# A helical minibinder against a Flavobacterium Hpt domain-containing protein

Target, an Hpt domain-containing protein from an unclassified Flavobacterium: MAKKNTAEQLKEVREGVNENQKALEKCHNDLKIANKKVDKSIVDKEKVSIALKSDLEEMMFTISHRVRSSVANILAISTLINEDDTIEADELKEMINIIFTSAESLNKATEELSKFIRNRKNKLQPK

Starting binder: MSEKSKEIKERIKKIEELLKKIKSHEDEMEEWIEEMEKIVESDEDIFFLRQLNEIIDMEKIFVKIIEILLKQLKEILKRESR

Modelled complex:
């Protein structure tokens, strides 16, 4: 038994998706500001003379790049969800794979950064 | 529930596990930064800690974006359960 007709169900989903899409747009703008800060930090590299600076720049570039290259795909997924009344299983699987690949890539970069920090902590501790 | 729907829900769960791992690494790195802020004196080390905080902030925003999308996908899966 349908408690609501299809048009009413679609309207409710679209309203929820619209709210989420507004939140994503805000996060996207926040991310643009954060990316500019990271880019400025990389440009200011001559003020920092740390033996590990090139490794840090590579990690910052890697994380920034993975986030930036994934954002367009992720926003496209949100748009498809908002516009598509019916998402087929193959389309949903493709969306999930893109998100999984992005999360897996970020996790790998974050693990590498965490290990880098642990190694620096060990070298800085007094003997 | 179809086998493909079950597979998709399992993949979402794996994504959520990855996000938990990322957040755990973020927490560990933030604790290290807090400890280092108490003892570093050189401008170079202070700048280094600031750069790490900026990277962590970017990761948190990206994690939030993924969480919002997963919420949307879960709603789609509920809709298909009719």
């Amino acid at each position: 038994m349908a408690k609501k007709n299809t048009a009413e169900q679609l309207k409710e989903v679209r309203e929820g998706v619209n709210e989420n899409q507004k939140a994503l747009e805000k996060c996207h703008n926040d991310l643009k500001i954060a990316n500019k800060k990271v880019d400025k930090s990389i440009v200011d590299k001559e003020k920092v003379s740390i033996a590990l600076k090139s490794d840090l720049e590579e990690m910052m570039f890697t994380i920034s790049h993975r986030v930036r290259s994934s954002v367009a795909n992720i926003l496209a997924i949100s748009t498809l969800i908002n516009e598509d009344d019916t998402i087929e299983a193959d389309e949903l699987k493709e969306m999930i794979n893109i998100i999984f690949t992005s999360a897996e890539s970020l996790n790998k970069a974050t693990e590498e950064l965490s290990k880098f920090i642990r190694n620096r902590k060990n070298k800085l501790q007094p003997k | 529930m179809s086998e493909k729907s079950k597979e998709i829900k399992e993949r979402i769960k794996k994504i959520e596990e990855l996000l938990k791992k990322i957040k755990s690494h973020e927490d560990e790195m933030e604790e290290w930064i807090e400890e280092m802020e108490k003892i570093v004196e050189s401008d170079e080390d202070i700048f280094f800690l600031r750069q790490l905080n900026e990277i962590i902030d970017m990761e948190k925003i990206f994690v939030k974006i993924i969480e919002i999308l997963l919420k949307q996908l879960k709603e789609i899966l509920k809709r298909e359960s009719r």

The site was long and mostly helical. Binder helix 1 followed the target from L92 to K121, while helix 2 reached across to N20–S41 and L56–I81. All structures and binding effects here came from computation, and none was measured.

Each trial was compared with the reference, the best design up to that point. Substitutions belong to the binder, and the residues they contact belong to the target.

## The central contacts and their edges

Trial 1 made E28D/I61F. Binder E28 had formed a salt bridge with target R118, and I61 had packed against C27, D30 and L31. Predicted affinity fell. The shorter D28 held no lasting contact, and F61 traded C27 for A34. Losing the salt bridge may have contributed, though neither substitution was tested alone.

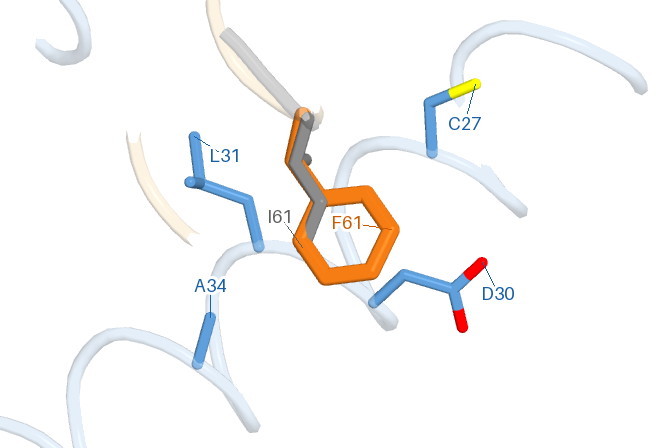
I61F with target C27, D30, L31 and A34; the old side chain is gray, the new one orange and target residues blue. Dashes in these pictures mark polar contacts in a single prediction; a bond that most other predictions lack is treated as absent in the text.

In trial 2, I15E/L73I replaced residues that had rested on target I99 and F100, and on I81, L92 and I96, respectively. The pair was expected to reduce affinity. E15 kept its neighbors and hydrogen-bonded to the F100 backbone, but placing a carboxylate among nonpolar groups was probably costly. I73 lost I81, and binder R11 and L18 both lost F100.

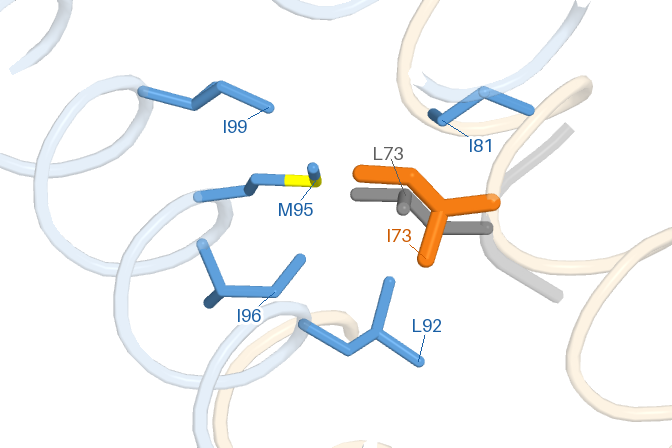
L73I with target I81, L92, M95, I96 and I99.

Trial 3 combined M36W/E59L/Q72V. Binder M36 had grazed target L124, and Q72 had met N20 and I81. E59 had lain against I63, L106 and T110, hydrogen-bonding to the last. The design scored level with the reference. W36 reached R120 and L124, V72 touched V17, and L59 retained only L106, so gains and losses may have canceled.

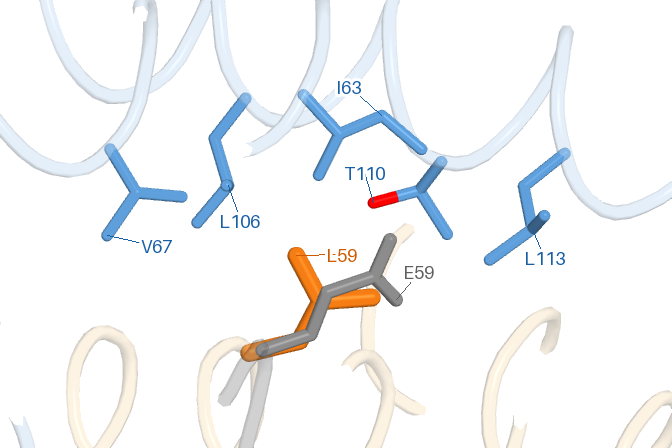
E59L with target I63, V67, L106, T110 and L113.

Trial 4 introduced L18R/E44V. Binder L18 had sat among target F100, A103, E104 and N107, while E44 had only brushed S49. Predicted affinity fell sharply. R18 formed a salt bridge with E104 and kept N107 but left F100 and A103; V44 met V48. The new charge pair probably could not repay the lost nonpolar packing, although V44 may have shared the blame.

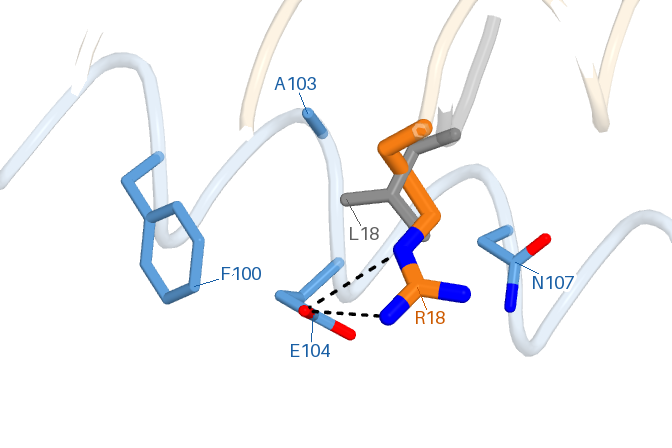
L18R with target F100, A103, E104 and N107.

## Along binder helix 2

Trial 5, again on the starting design, made I55M/E80L. Binder I55 had contacted target M60 and I63, and E80 had scarcely reached I87. Predicted affinity rose, and this became the reference. M55 packed against M60 and L113, and L80 against A89 and L92. Flexible methionine may have bridged the target helices better while leucine covered a nonpolar patch, but their contributions were not separated.

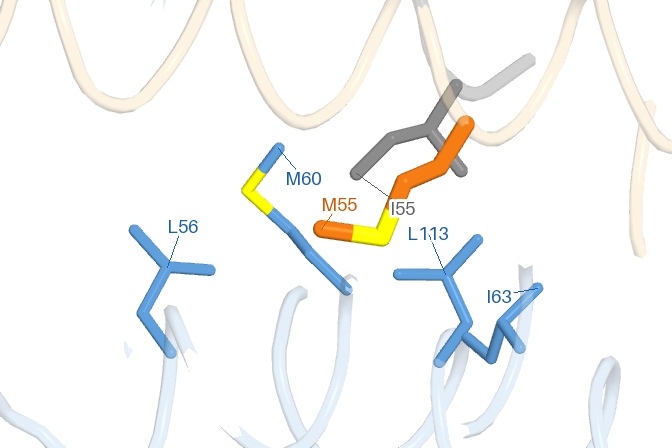
I55M with target L56, M60, I63 and L113.

Trial 6 tested F47E/Q51I/Q72A. Binder F47 had touched target S41, D44 and K45; Q51 had touched S41, L56 and M60; and Q72 had touched N20. Predicted affinity was essentially unchanged. E47 and A72 had no persistent partners, and I51 kept only L56. The contacts did not explain why these losses were tolerated.

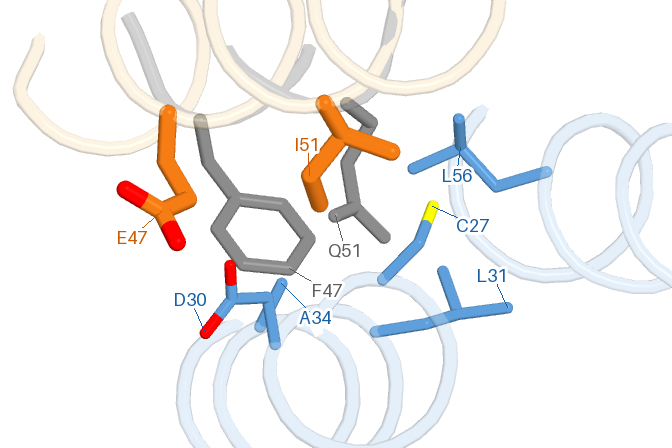
Q51I and F47E, with the old binder laid onto the new pose and target C27, D30, L31, A34 and L56 drawn.

In trial 7, D43P/R79S replaced an aspartate with no regular target partner and an arginine hydrogen-bonded to the backbone of target D85. The design scored about even with the reference. Neither new residue engaged the target, suggesting that this peripheral hydrogen bond was dispensable.

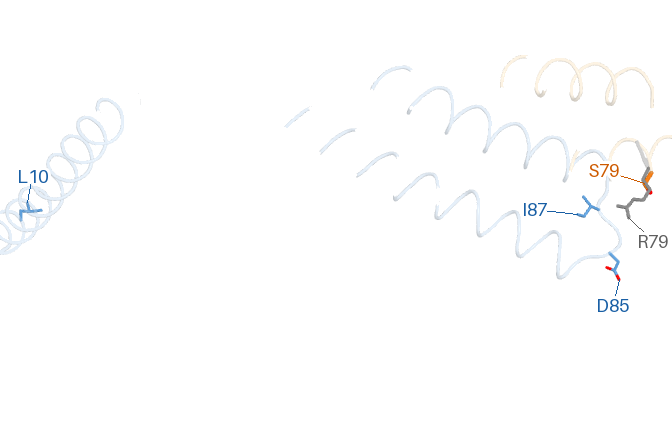
R79S with target L10, D85 and I87.

Trial 8 made E59L/V63A. In the reference, binder E59 had packed on target L106 and T110 and hydrogen-bonded to T110, while V63 had skimmed L106. The pair was expected to enhance affinity and was carried forward. L59 nestled among I63, L106, A109, T110 and L113, a largely nonpolar pocket plausibly better suited to leucine than glutamate. A63 remained marginal, but binder I66 gained S102 and L106. E59L had brought no net gain in trial 3, so its fit may have depended on A63, M55 or the other accompanying substitutions.

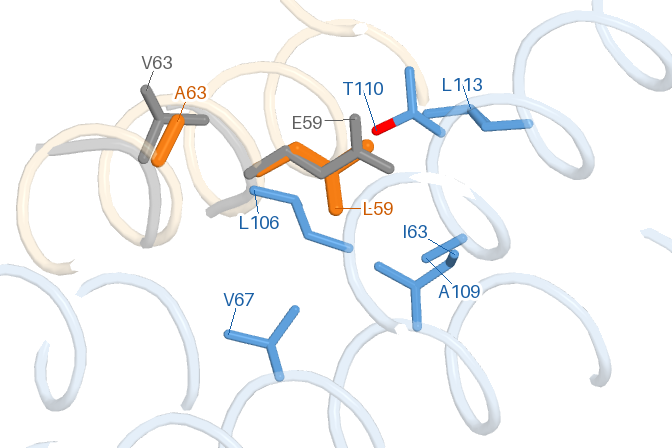
E59L and V63A with target I63, V67, L106, A109, T110 and L113.

## The F100 face and the helices opposite

Trial 9 paired L18A/L70I. Binder L18 had still occupied its place among target F100, A103, E104 and N107, and L70 had grazed I96. The design scored below the reference. A18 lost F100 and hardly reached the others, while I70 picked up I99. Together with trial 4, this suggested that position 18 needed nonpolar bulk, though both trials carried a second substitution.

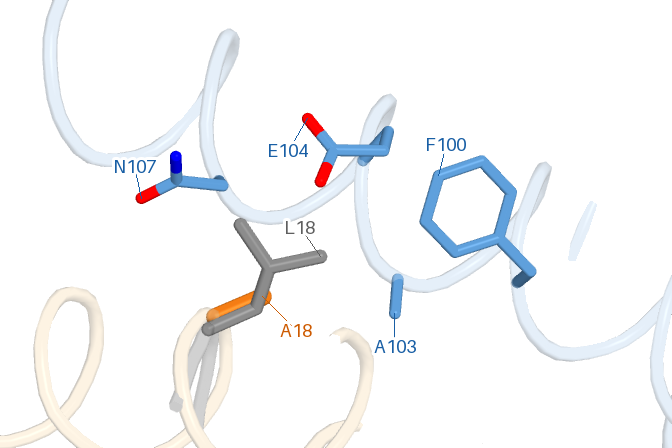
L18A with target F100, A103, E104 and N107.

Trial 10 tried R11Q/I68L. Binder R11 had lain across target I96 and F100 and hydrogen-bonded to N97; I68 had met N20 and L24. Predicted affinity held steady. Q11 reproduced the arginine's contacts, so the positive charge appeared unnecessary. L68 retained L24 alone.

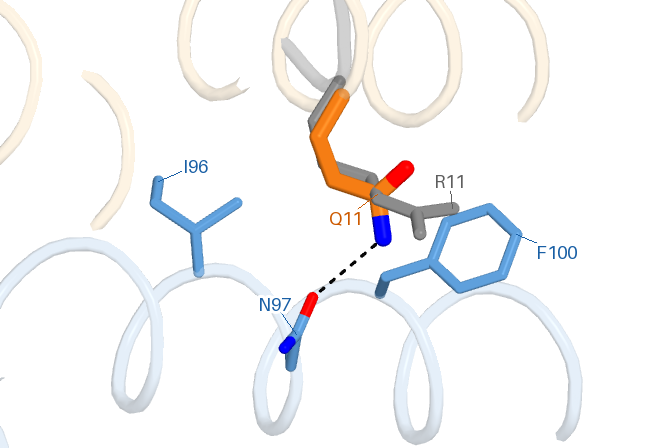
R11Q with target I96, N97 and F100.

In trial 11, H25R/R79Q changed a histidine resting on target T110 and an arginine just within reach of V13. There was no clear change in predicted affinity. R25 kept T110, added E111 and hydrogen-bonded to N107, and Q79 packed on V13. Binder K21 lost its salt bridge to E111, perhaps offsetting those gains.

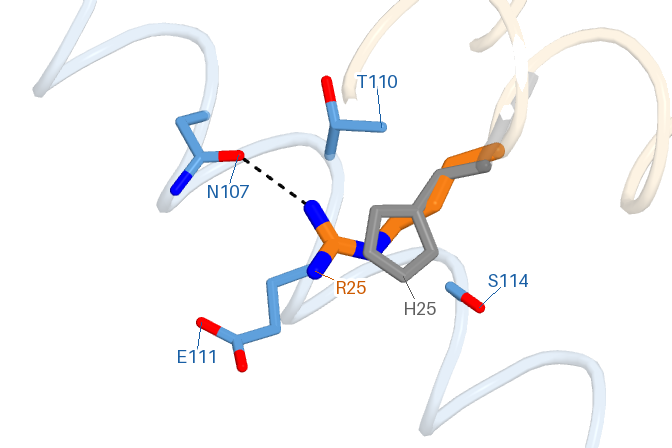
H25R with target N107, T110, E111 and S114.

Trial 12 made M36L/I65L. Binder M36 had contacted target K121 and L124, and I65 had contacted L24, C27, V71 and I74. The design scored alongside the reference. Both leucines preserved those contacts, as might be expected of similarly sized nonpolar replacements.

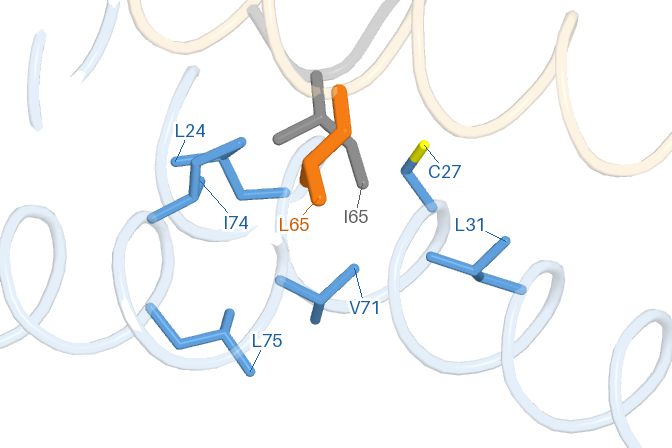
I65L with target L24, C27, L31, V71, I74 and L75.

Trial 13 combined S5F/F62I/E75K. Binder S5 and E75 had lacked stable partners, whereas F62 had spanned target V67, S70, V71, I74, S102 and L106. Predicted affinity stayed about the same. I62 kept V67, V71 and L106, F5 reached A89, and K75 remained unengaged. Binder I66 gained I74 and E28 paired with R118, possibly compensating for the missing ring.

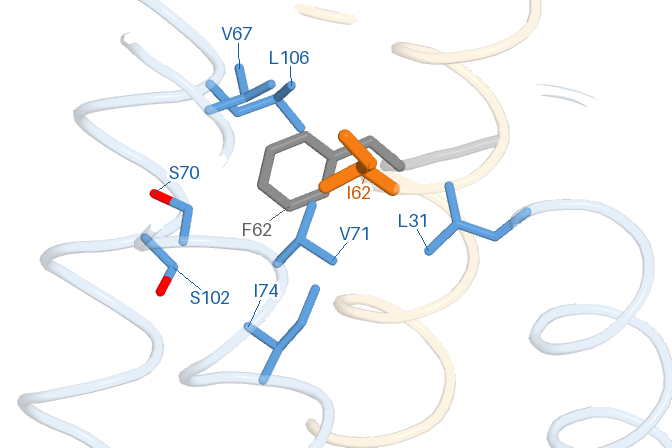
F62I with target L31, V67, S70, V71, I74, S102 and L106.

Trial 14 introduced R11Y/I61Y. Binder R11 had contacted target I96, N97 and F100, and I61 had lain on C27, D30 and L31. The variant scored on a par with the reference. Y11 kept I96 and F100 without the N97 hydrogen bond, and Y61 made no sustained contact. Position 61 thus seemed forgiving, a reason not to blame trial 1 on the aromatic ring alone.

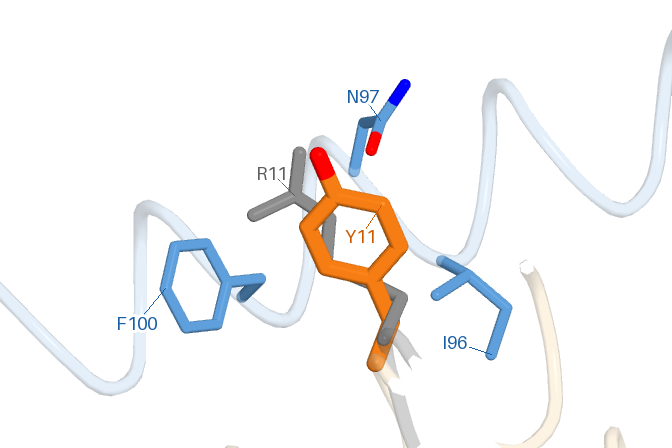
R11Y with target I96, N97 and F100.

## The I74 patch and the S41 edge

Trial 15 made H25K/L69I/Q72A. Binder H25 had touched target T110, L69 had packed against L24, I74 and S78, and Q72 had met N20. Predicted affinity rose, making this the reference. K25 added S114, I69 added I77 and I99, and A72 kept N20. Isoleucine's branching may have fitted the nonpolar patch better, but no substitution was isolated, and Q72A had also appeared in the neutral trial 6.

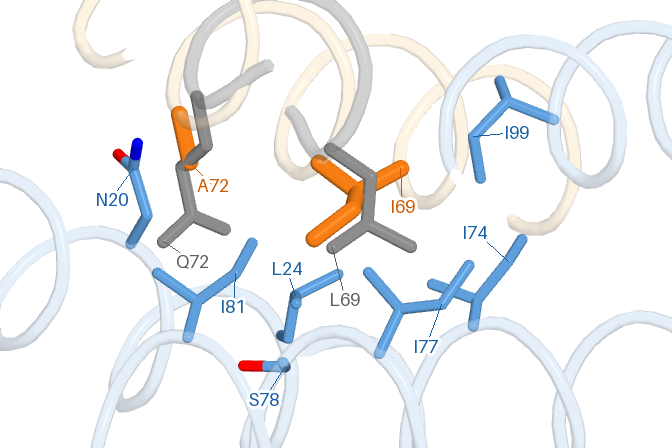
L69I and Q72A with target N20, L24, I74, I77, S78, I81 and I99.

Trial 16 tested F47L/L77V. Binder F47 had by then packed against target S41, I42, K45, V48 and L56, and L77 against L92. Predicted affinity fell. L47 lost its hold on the target, V77 kept L92, and binder E54 lost its salt bridge to K37. The ring may have mattered more in this background than in trial 6, where its removal was tolerated, but V77 could also have contributed.

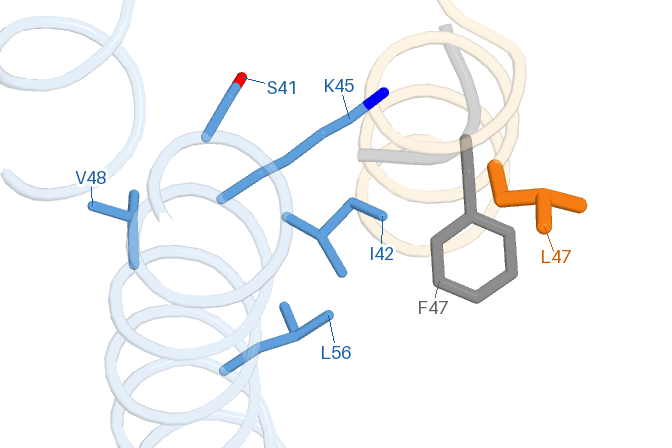
F47L with target S41, I42, K45, V48 and L56.

## The whole interface

The best design came from trial 15 and carried H25K/I55M/E59L/V63A/L69I/Q72A/E80L. It scored far above the start, with a confidently predicted interface.

Final binder: MSEKSKEIKERIKKIEELLKKIKSKEDEMEEWIEEMEKIVESDEDIFFLRQLNEMIDMLKIFAKIIEIILKALKEILKRLSR

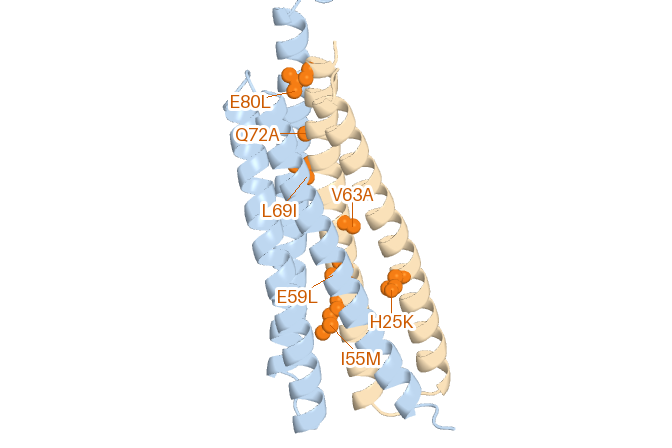
The final complex, with the target pale blue, the binder pale orange and side chains that differ from the start as orange spheres.

The predictions favored a long strip of nonpolar packing. On binder helix 1, that meant I15 and L18 against the target's F100 face. On helix 2, they favored M55 between target M60 and L113, L59 in the L106 pocket beside a small binder A63, I69 near I74 and I99, and L73 and L80 around L92. These preferences were inferred from combined substitutions.

Binder positions 11, 25, 36, 62, 65, 68, 72 and 79 tolerated alternatives, and extra polar contacts did not reliably raise predicted affinity. The predictions argued against charge at binder positions 15 and 18, against shrinking 18, and, less firmly, against isoleucine at 73 or trimming F47 and L77 together.